Editing a nanobody against a MarR family regulator

The starting design is a nanobody modelled against a mostly helical surface of a MarR family winged helix-turn-helix transcriptional regulator from Micromonospora.

Target sequence: MPETPTAAETFAGLVRVVHLISLAGAQELRTHGLTPAQYQVLVLLHRRPRATQRELTDALGVTKGNVSQLLSRLAEARLLDRTPEGAANRIGLTDRGRQLIRELIPAHQEFLTRSFSALNDEELGTLARLVAKLESRL

Starting nanobody: QVQLVESGGGLVQAGGSLRLSCAASRSSLSYYDVGWYRQAPGKQRELVADIMILFKPLYADSVKGRFTIARDNAKNTAYLQMNSLKPEDTAVYYCNAQRYGSPDGGLWGQGTQVTVSS

The two are predicted to dock like this:
């Protein structure tokens, strides 16, 4: 019996795990009234204050129309605002948006910790090293 | 916690090129979002380019098309390739590394001076 899985079998396992964690993460975000895409915009603005819409579009790798809809919904929720600066608007988190993302980042970290709880510290370290090794060759 | 050392700055004529390096130690840079910032005298520090783990690289409009950020995880180093340099690019350039999932502003290197003469 082969005890060593093929690369294809290993890849299928990684896809399944990422998919399961992503589904559970989306459910966690829904308890805060957010979609994953909205959360990603808030994370981006937390790390890159005063971004333009073009900068966000480039970073997210989605269409300009999609970013515009995401920004409008988040502005309606008072989580971000636009400040005119020359011909462009700078987009930033409001005080409410900053408070929310400061709560959500640790909550998301706790969610990920639970998602990996089947692994002890040594196993998690080995997985992280192996993922980094694969990444370095791609 | 990670330590960062920038290098590669210097004096260059307008139109020239420089490559800045941000070498990391005590931790793998693959765990971090990495950015290059610059600060000219009397101005606030501004983002030049960054590469976050889950997002495509971002460039400030003033440098797009001229600068390229890259990371080399095997060498535990991030790079900023700066081409077609202008006197307006003169500043101290800083590397920032912020651990993925952290709400903090991250850790900074000491900075490296870039001076572009006309």
């Amino acid at each position: 019996m082969p005890e060593t899985p093929t690369a294809a079998e290993t890849f299928a396992g990684l896809v399944r795990v990422v998919h399961l964690i992503s589904l559970a993460g989306a459910q966690e975000l829904r308890t805060h009234g957010l979609t994953p895409a909205q959360y990603q915009v808030l994370v981006l603005l937390h790390r890159r204050p005063r971004a333009t819409q073009r900068e966000l579009t480039d970073a997210l790798g989605v269409t300009k129309g999609n970013v515009s809809q995401l920004l409008s919904r988040l502005a309606e929720a008072r989580l971000l605002d636009r400040t005119p600066e020359g011909a462009a608007n700078r987009i930033g988190l409001t005080d409410r948006g900053r408070q929310l993302i400061r709560e959500l980042i640790p909550a998301h970290q706790e969610f990920l910790t639970r998602s990996f709880s089947a692994l002890n510290d040594e196993e998690l370290g080995t997985l992280a090293r192996l993922v980094a090794k694969l990444e370095s060759r791609l | 916690q990670v330590q960062l050392v920038e290098s590669g700055g210097g004096l260059v004529q307008a139109g020239g090129s420089l490559r800045l390096s941000c070498a990391a130690s005590r931790s793998s840079l693959s765990y971090y979002d990495v950015g290059w910032y610059r600060q000219a005298p009397g101005k606030q520090r501004e983002l030049v380019a960054d590469i976050m783990i889950l997002f495509k690289p971002l460039y400030a409009d003033s440098v797009k098309g001229r600068f390229t950020i890259a990371r080399d995880n095997a060498k535990n180093t991030a790079y900023l390739q700066m081409n077609s340099l202008k006197p307006e690019d003169t500043a101290v350039y800083y590397c920032n590394a912020q651990r993925y999932g952290s709400p903090d502003g991250g850790l900074w290197g000491q900075g490296t001076q870039v001076t572009v003469s006309s």

Numbering runs sequentially along each chain, not by an antibody scheme. The nanobody's CDR2 lies across target L44, R48 and A59, while CDR3 reaches H46, R47 and I105. Binder D33 and D50 form salt bridges with target R47 and R48, and framework D61 and K64 pair with target R54 and D58. All structures and outcomes here are computed, and none rests on a binding measurement.

1. What does F55I/L58E do? In the binder's CDR2, F55 rests against target Q40, L44, A59 and L60, and L58 against R48 and E55. Prediction: Binding is far weaker, and the nanobody cannot be placed reliably. Losing the ring and bringing an acid near E55 could each contribute. The starting design stays.

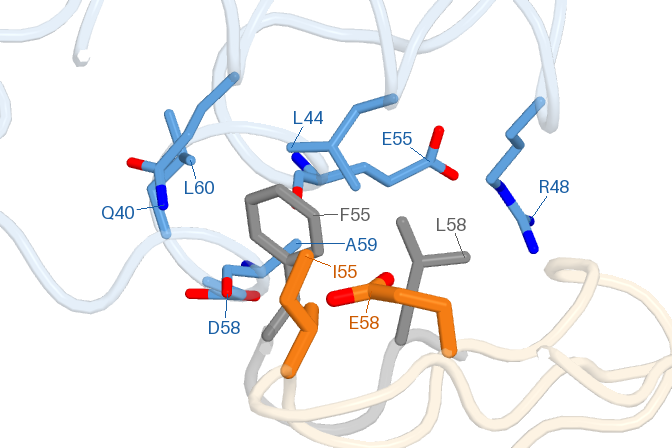
F55I/L58E near target Q40, L44, R48, E55, A59 and L60, with old side chains gray, new ones orange and target residues blue. In every panel, a dashed line is a polar contact in that particular model; a bond that most other predictions lack is treated as absent in the text.

2. How does K56N/Q98W compare with the start? K56 in CDR2 touches target A59 and G61, with a backbone hydrogen bond to A59, while Q98 in CDR3 hydrogen-bonds to R47. Prediction: The modelled interface improves, and both edits are carried forward. N56 keeps the A59 bond and adds one to the backbone of D58. W98 gives up the hydrogen bond but lies against both H46 and R47. Either the added bond or the broad ring could explain the gain.

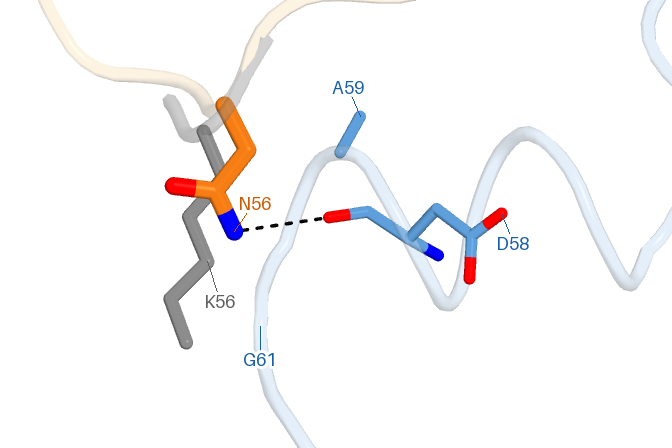
K56N beside target D58, A59 and G61.

3. What follows from P103V? This CDR3 proline sits against target I105 and P106, and its backbone hydrogen-bonds to H46. Prediction: The edit boosts computed binding and joins the best design so far. V103 retains those contacts and reaches R102, while binder F55 now touches V43. The branched side chain probably fits this largely nonpolar patch more fully.

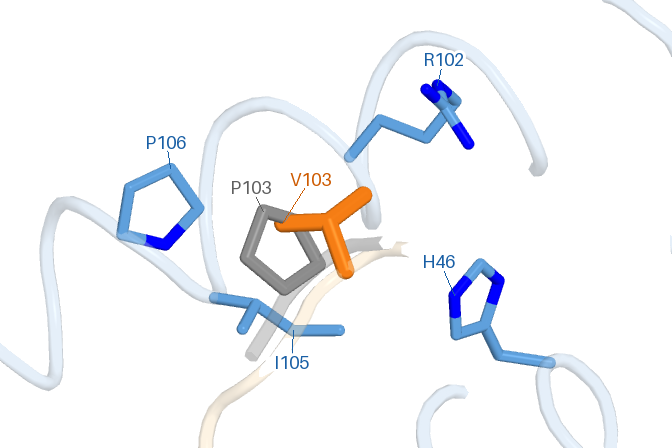
P103V with target H46, R102, I105 and P106.

4. Does S30A/S102T matter? S30 in CDR1 has no lasting contact with the target, and S102 in CDR3 only grazes I105. Prediction: The calculation is essentially indifferent, and neither edit is kept. A30 and T102 remain just as peripheral, which probably explains why.

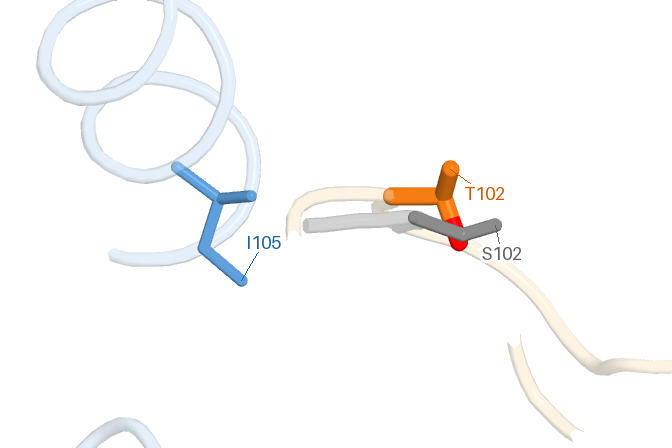
S102T near target I105.

5. What about L58I alone? The binder's leucine lies against target R48 and E55. Prediction: The candidate is level with the best design so far and is set aside. I58 touches E55 and A59, while binder D33 and D50 pick up contacts with R47. The two similar nonpolar side chains appear interchangeable here.

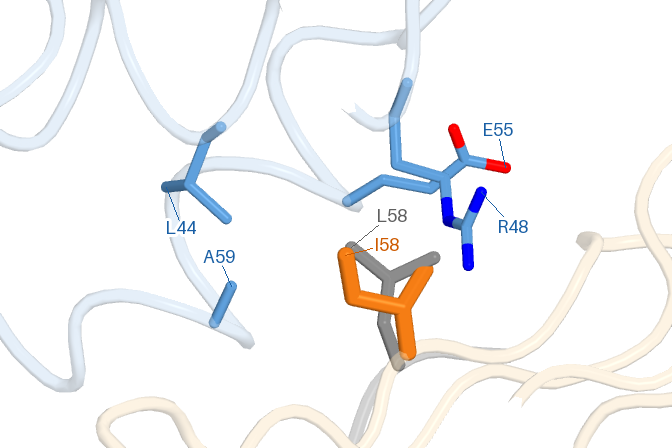
L58I among target L44, R48, E55 and A59.

6. How does M52D fare? In the best design so far, this CDR2 methionine contacts target L44 and R47. Prediction: The modelled interface deteriorates sharply, so M52 stays. D52 makes no lasting contact, and binder F55 loses Q40, V43 and L44, although D33 and D50 gain arginine contacts. A short, charged side chain probably cannot cover L44, which may unseat the neighboring ring.

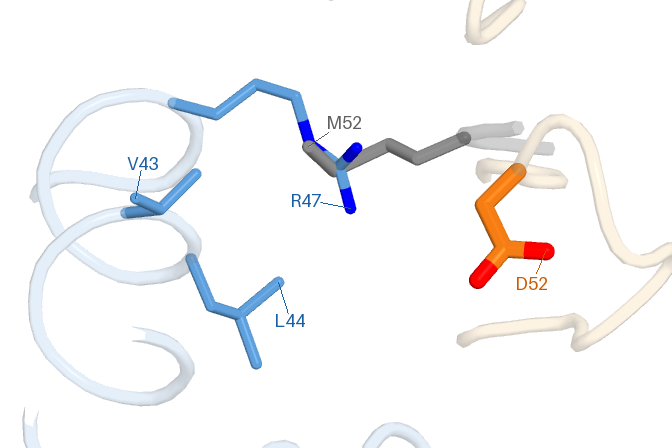
M52D near target V43, L44 and R47.

7. What happens with L58I/S102T? Binder L58 meets target R48 and E55, and S102 brushes I105. Prediction: Computed binding is about unchanged, and the pair is not adopted. I58 touches R48, E55 and A59, while T102 stays marginal. Binder D50 gains a salt bridge to R47 as binder D104 loses one to R102, so these shifts may cancel or matter little.

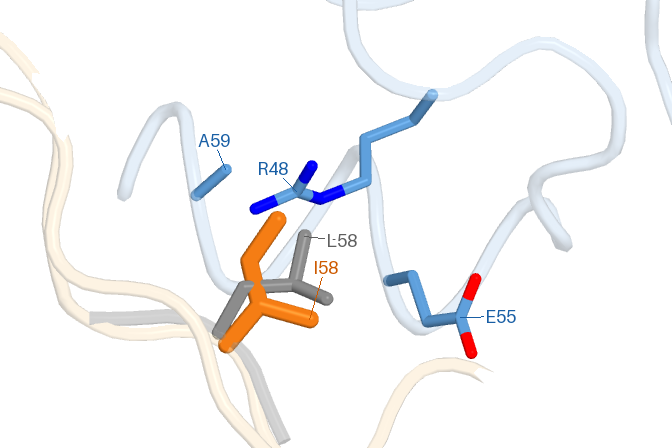
L58I with target R48, E55 and A59.

8. Where does L58Q/G101S land? L58 rests on target R48 and E55, while G101 in CDR3 lightly touches I105 and Q109. Prediction: It scores below the best design so far and is dropped. Q58 hydrogen-bonds to R48 but leaves E55, and S101 settles against Q109. The cost could come from lost nonpolar packing at 58, from replacing the glycine, or from both.

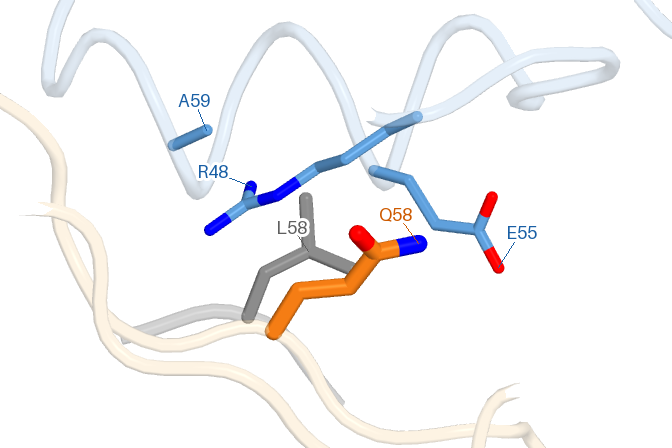
L58Q beside target R48, E55 and A59.

9. What does S102T do by itself? The binder's serine only skims target I105. Prediction: It makes no appreciable difference, and serine stays. Threonine's extra methyl group finds no new contact, consistent with a position at the rim of the interface.

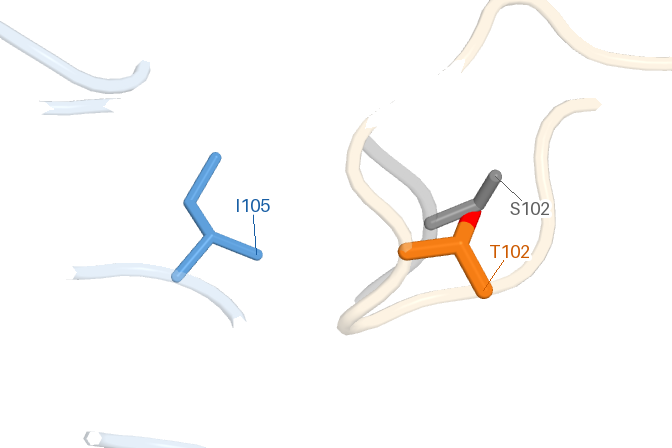
S102T next to target I105.

10. What is the effect of G101Y? The binder's glycine makes glancing contact with target I105 and Q109. Prediction: The edit is disfavored by the calculation and is not kept. Y101 lies against I105, H108, Q109 and L112, so a shortage of contacts is not the explanation. Both candidates that replace G101 score lower, suggesting that the loop needs glycine's backbone freedom or small size.

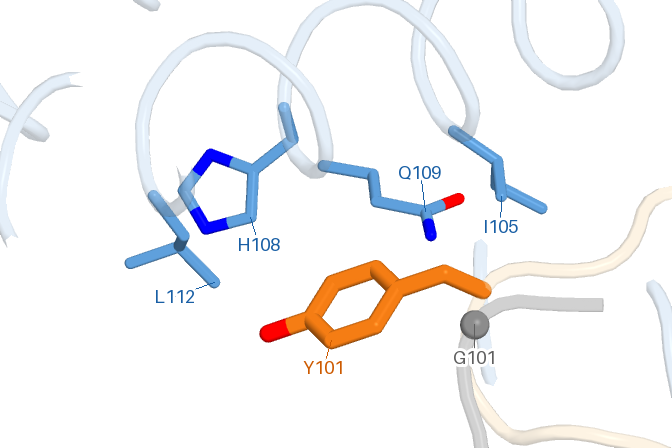
G101Y with target I105, H108, Q109 and L112.

11. How does W98H compare? The binder's tryptophan covers target H46 and R47. Prediction: Binding is weaker, so W98 remains. H98 hydrogen-bonds to R47 but no longer reaches H46, and binder D104 loses its salt bridge to R102. A broad aromatic face seems more useful here than a hydrogen bond from a smaller side chain.

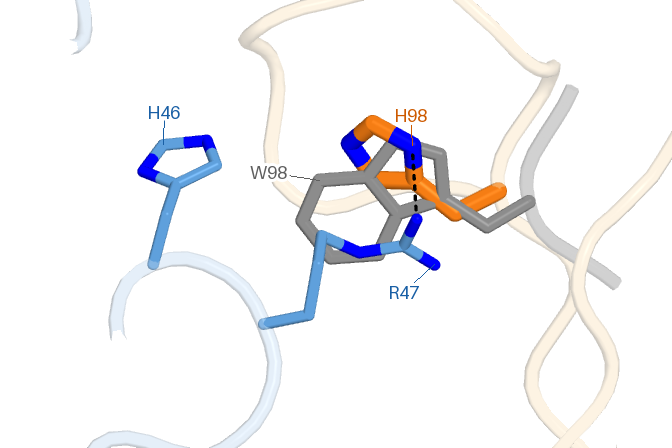
W98H beside target H46 and R47.

12. What comes of Y100F/S102T? In CDR3, Y100 grazes target Q109 and S102 grazes I105. Prediction: The modelled interface holds steady, and neither edit is adopted. Both new residues make the same faint contacts, so the tyrosine hydroxyl appears dispensable.

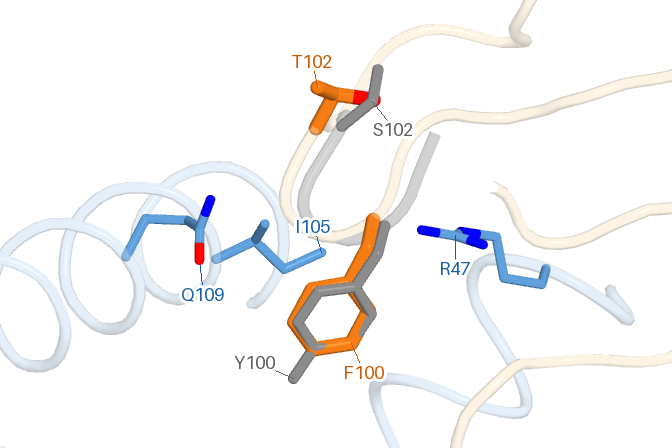
Y100F/S102T near target R47, I105 and Q109.

13. What does N56S/D104L change? Binder N56 hydrogen-bonds to the backbone of target D58 and A59, and D104 in CDR3 forms a salt bridge with R102. Prediction: The pair greatly diminishes computed binding and is discarded. S56 only brushes R48, D58 and A59, and L104 has no stable partner. Binder V103 also loses its bond to H46, and F55 leaves V43. Polar anchors disappear in both loops, so neither edit can be singled out.

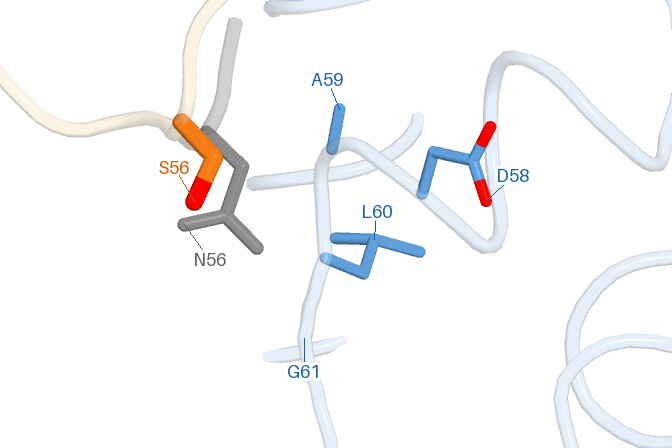
N56S with target D58, A59, L60 and G61.

14. How does Y100P turn out? The binder's tyrosine has only slight contact with target Q109. Prediction: This candidate scores below the best design so far, and tyrosine stays. P100 skims I105 instead, and the salt bridge from binder D104 to R102 is lost. Since phenylalanine is tolerated, proline may distort CDR3 or remove a ring that supports it.

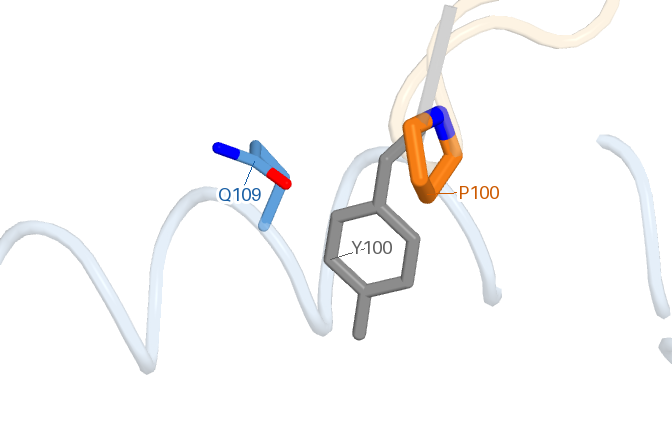
Y100P near target Q109.

15. What results from M52F/L58I? Binder M52 contacts target L44 and R47, and L58 contacts R48 and E55. Prediction: Binding is stronger, and both edits are kept. F52 rests on L44, while I58 meets R48, E55 and A59. Because L58I alone is neutral on the same background, M52F is the likely source of the gain, perhaps because a rigid, nonpolar ring covers L44 better.

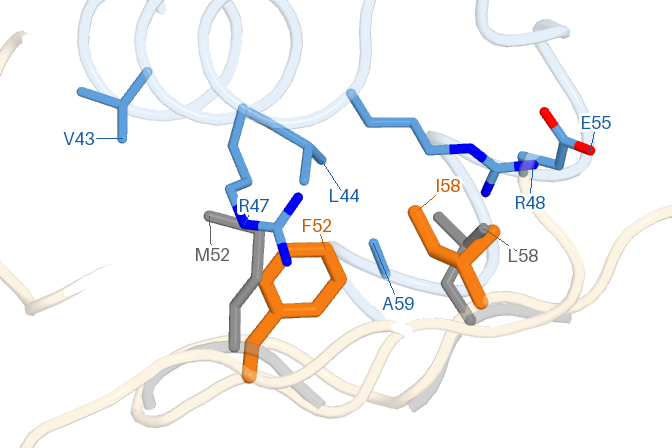
M52F/L58I among target V43, L44, R47, R48, E55 and A59.

The best design overall carries M52F/K56N/L58I/Q98W/P103V. It scores far above the start, and its interface is predicted with confidence.

Final nanobody: QVQLVESGGGLVQAGGSLRLSCAASRSSLSYYDVGWYRQAPGKQRELVADIFILFNPIYADSVKGRFTIARDNAKNTAYLQMNSLKPEDTAVYYCNAWRYGSVDGGLWGQGTQVTVSS

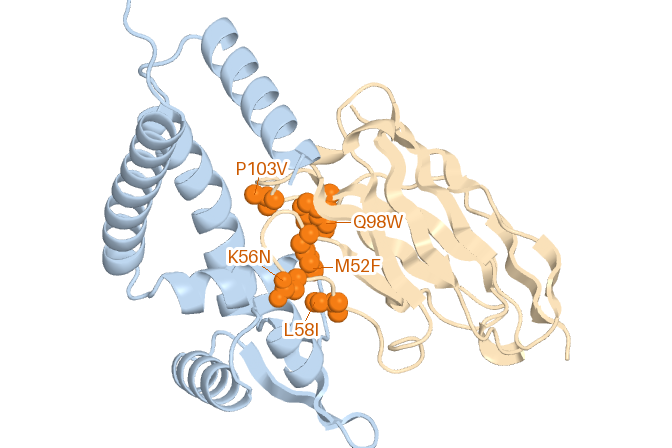
The final complex, with the target pale blue, the binder pale orange and side chains that differ from the start as orange spheres.

What does this target want from a binder? The predictions favor nonpolar CDR2 side chains over the patch around target L44, A59 and L60: phenylalanine at binder 52 and 55, with leucine or isoleucine at 58. In CDR3, they favor tryptophan at 98 across target H46 and R47, and valine at 103 against R102, I105 and P106. Polar contacts surround this packing in the final model. Binder N56 bonds to the target backbone at D58 and A59, binder Y37 and D50 engage R47, and binder D61, K64 and D104 pair with target R54, D58 and R102, respectively.

The calculations argue against aspartate at binder 52, histidine at 98, proline at 100 and replacing G101. Polar residues at 58, isoleucine at 55, serine at 56 and leucine at 104 are also suspect, though each appears only alongside another edit. Conservative edits at 30, 100 and 102 offer no predicted gain.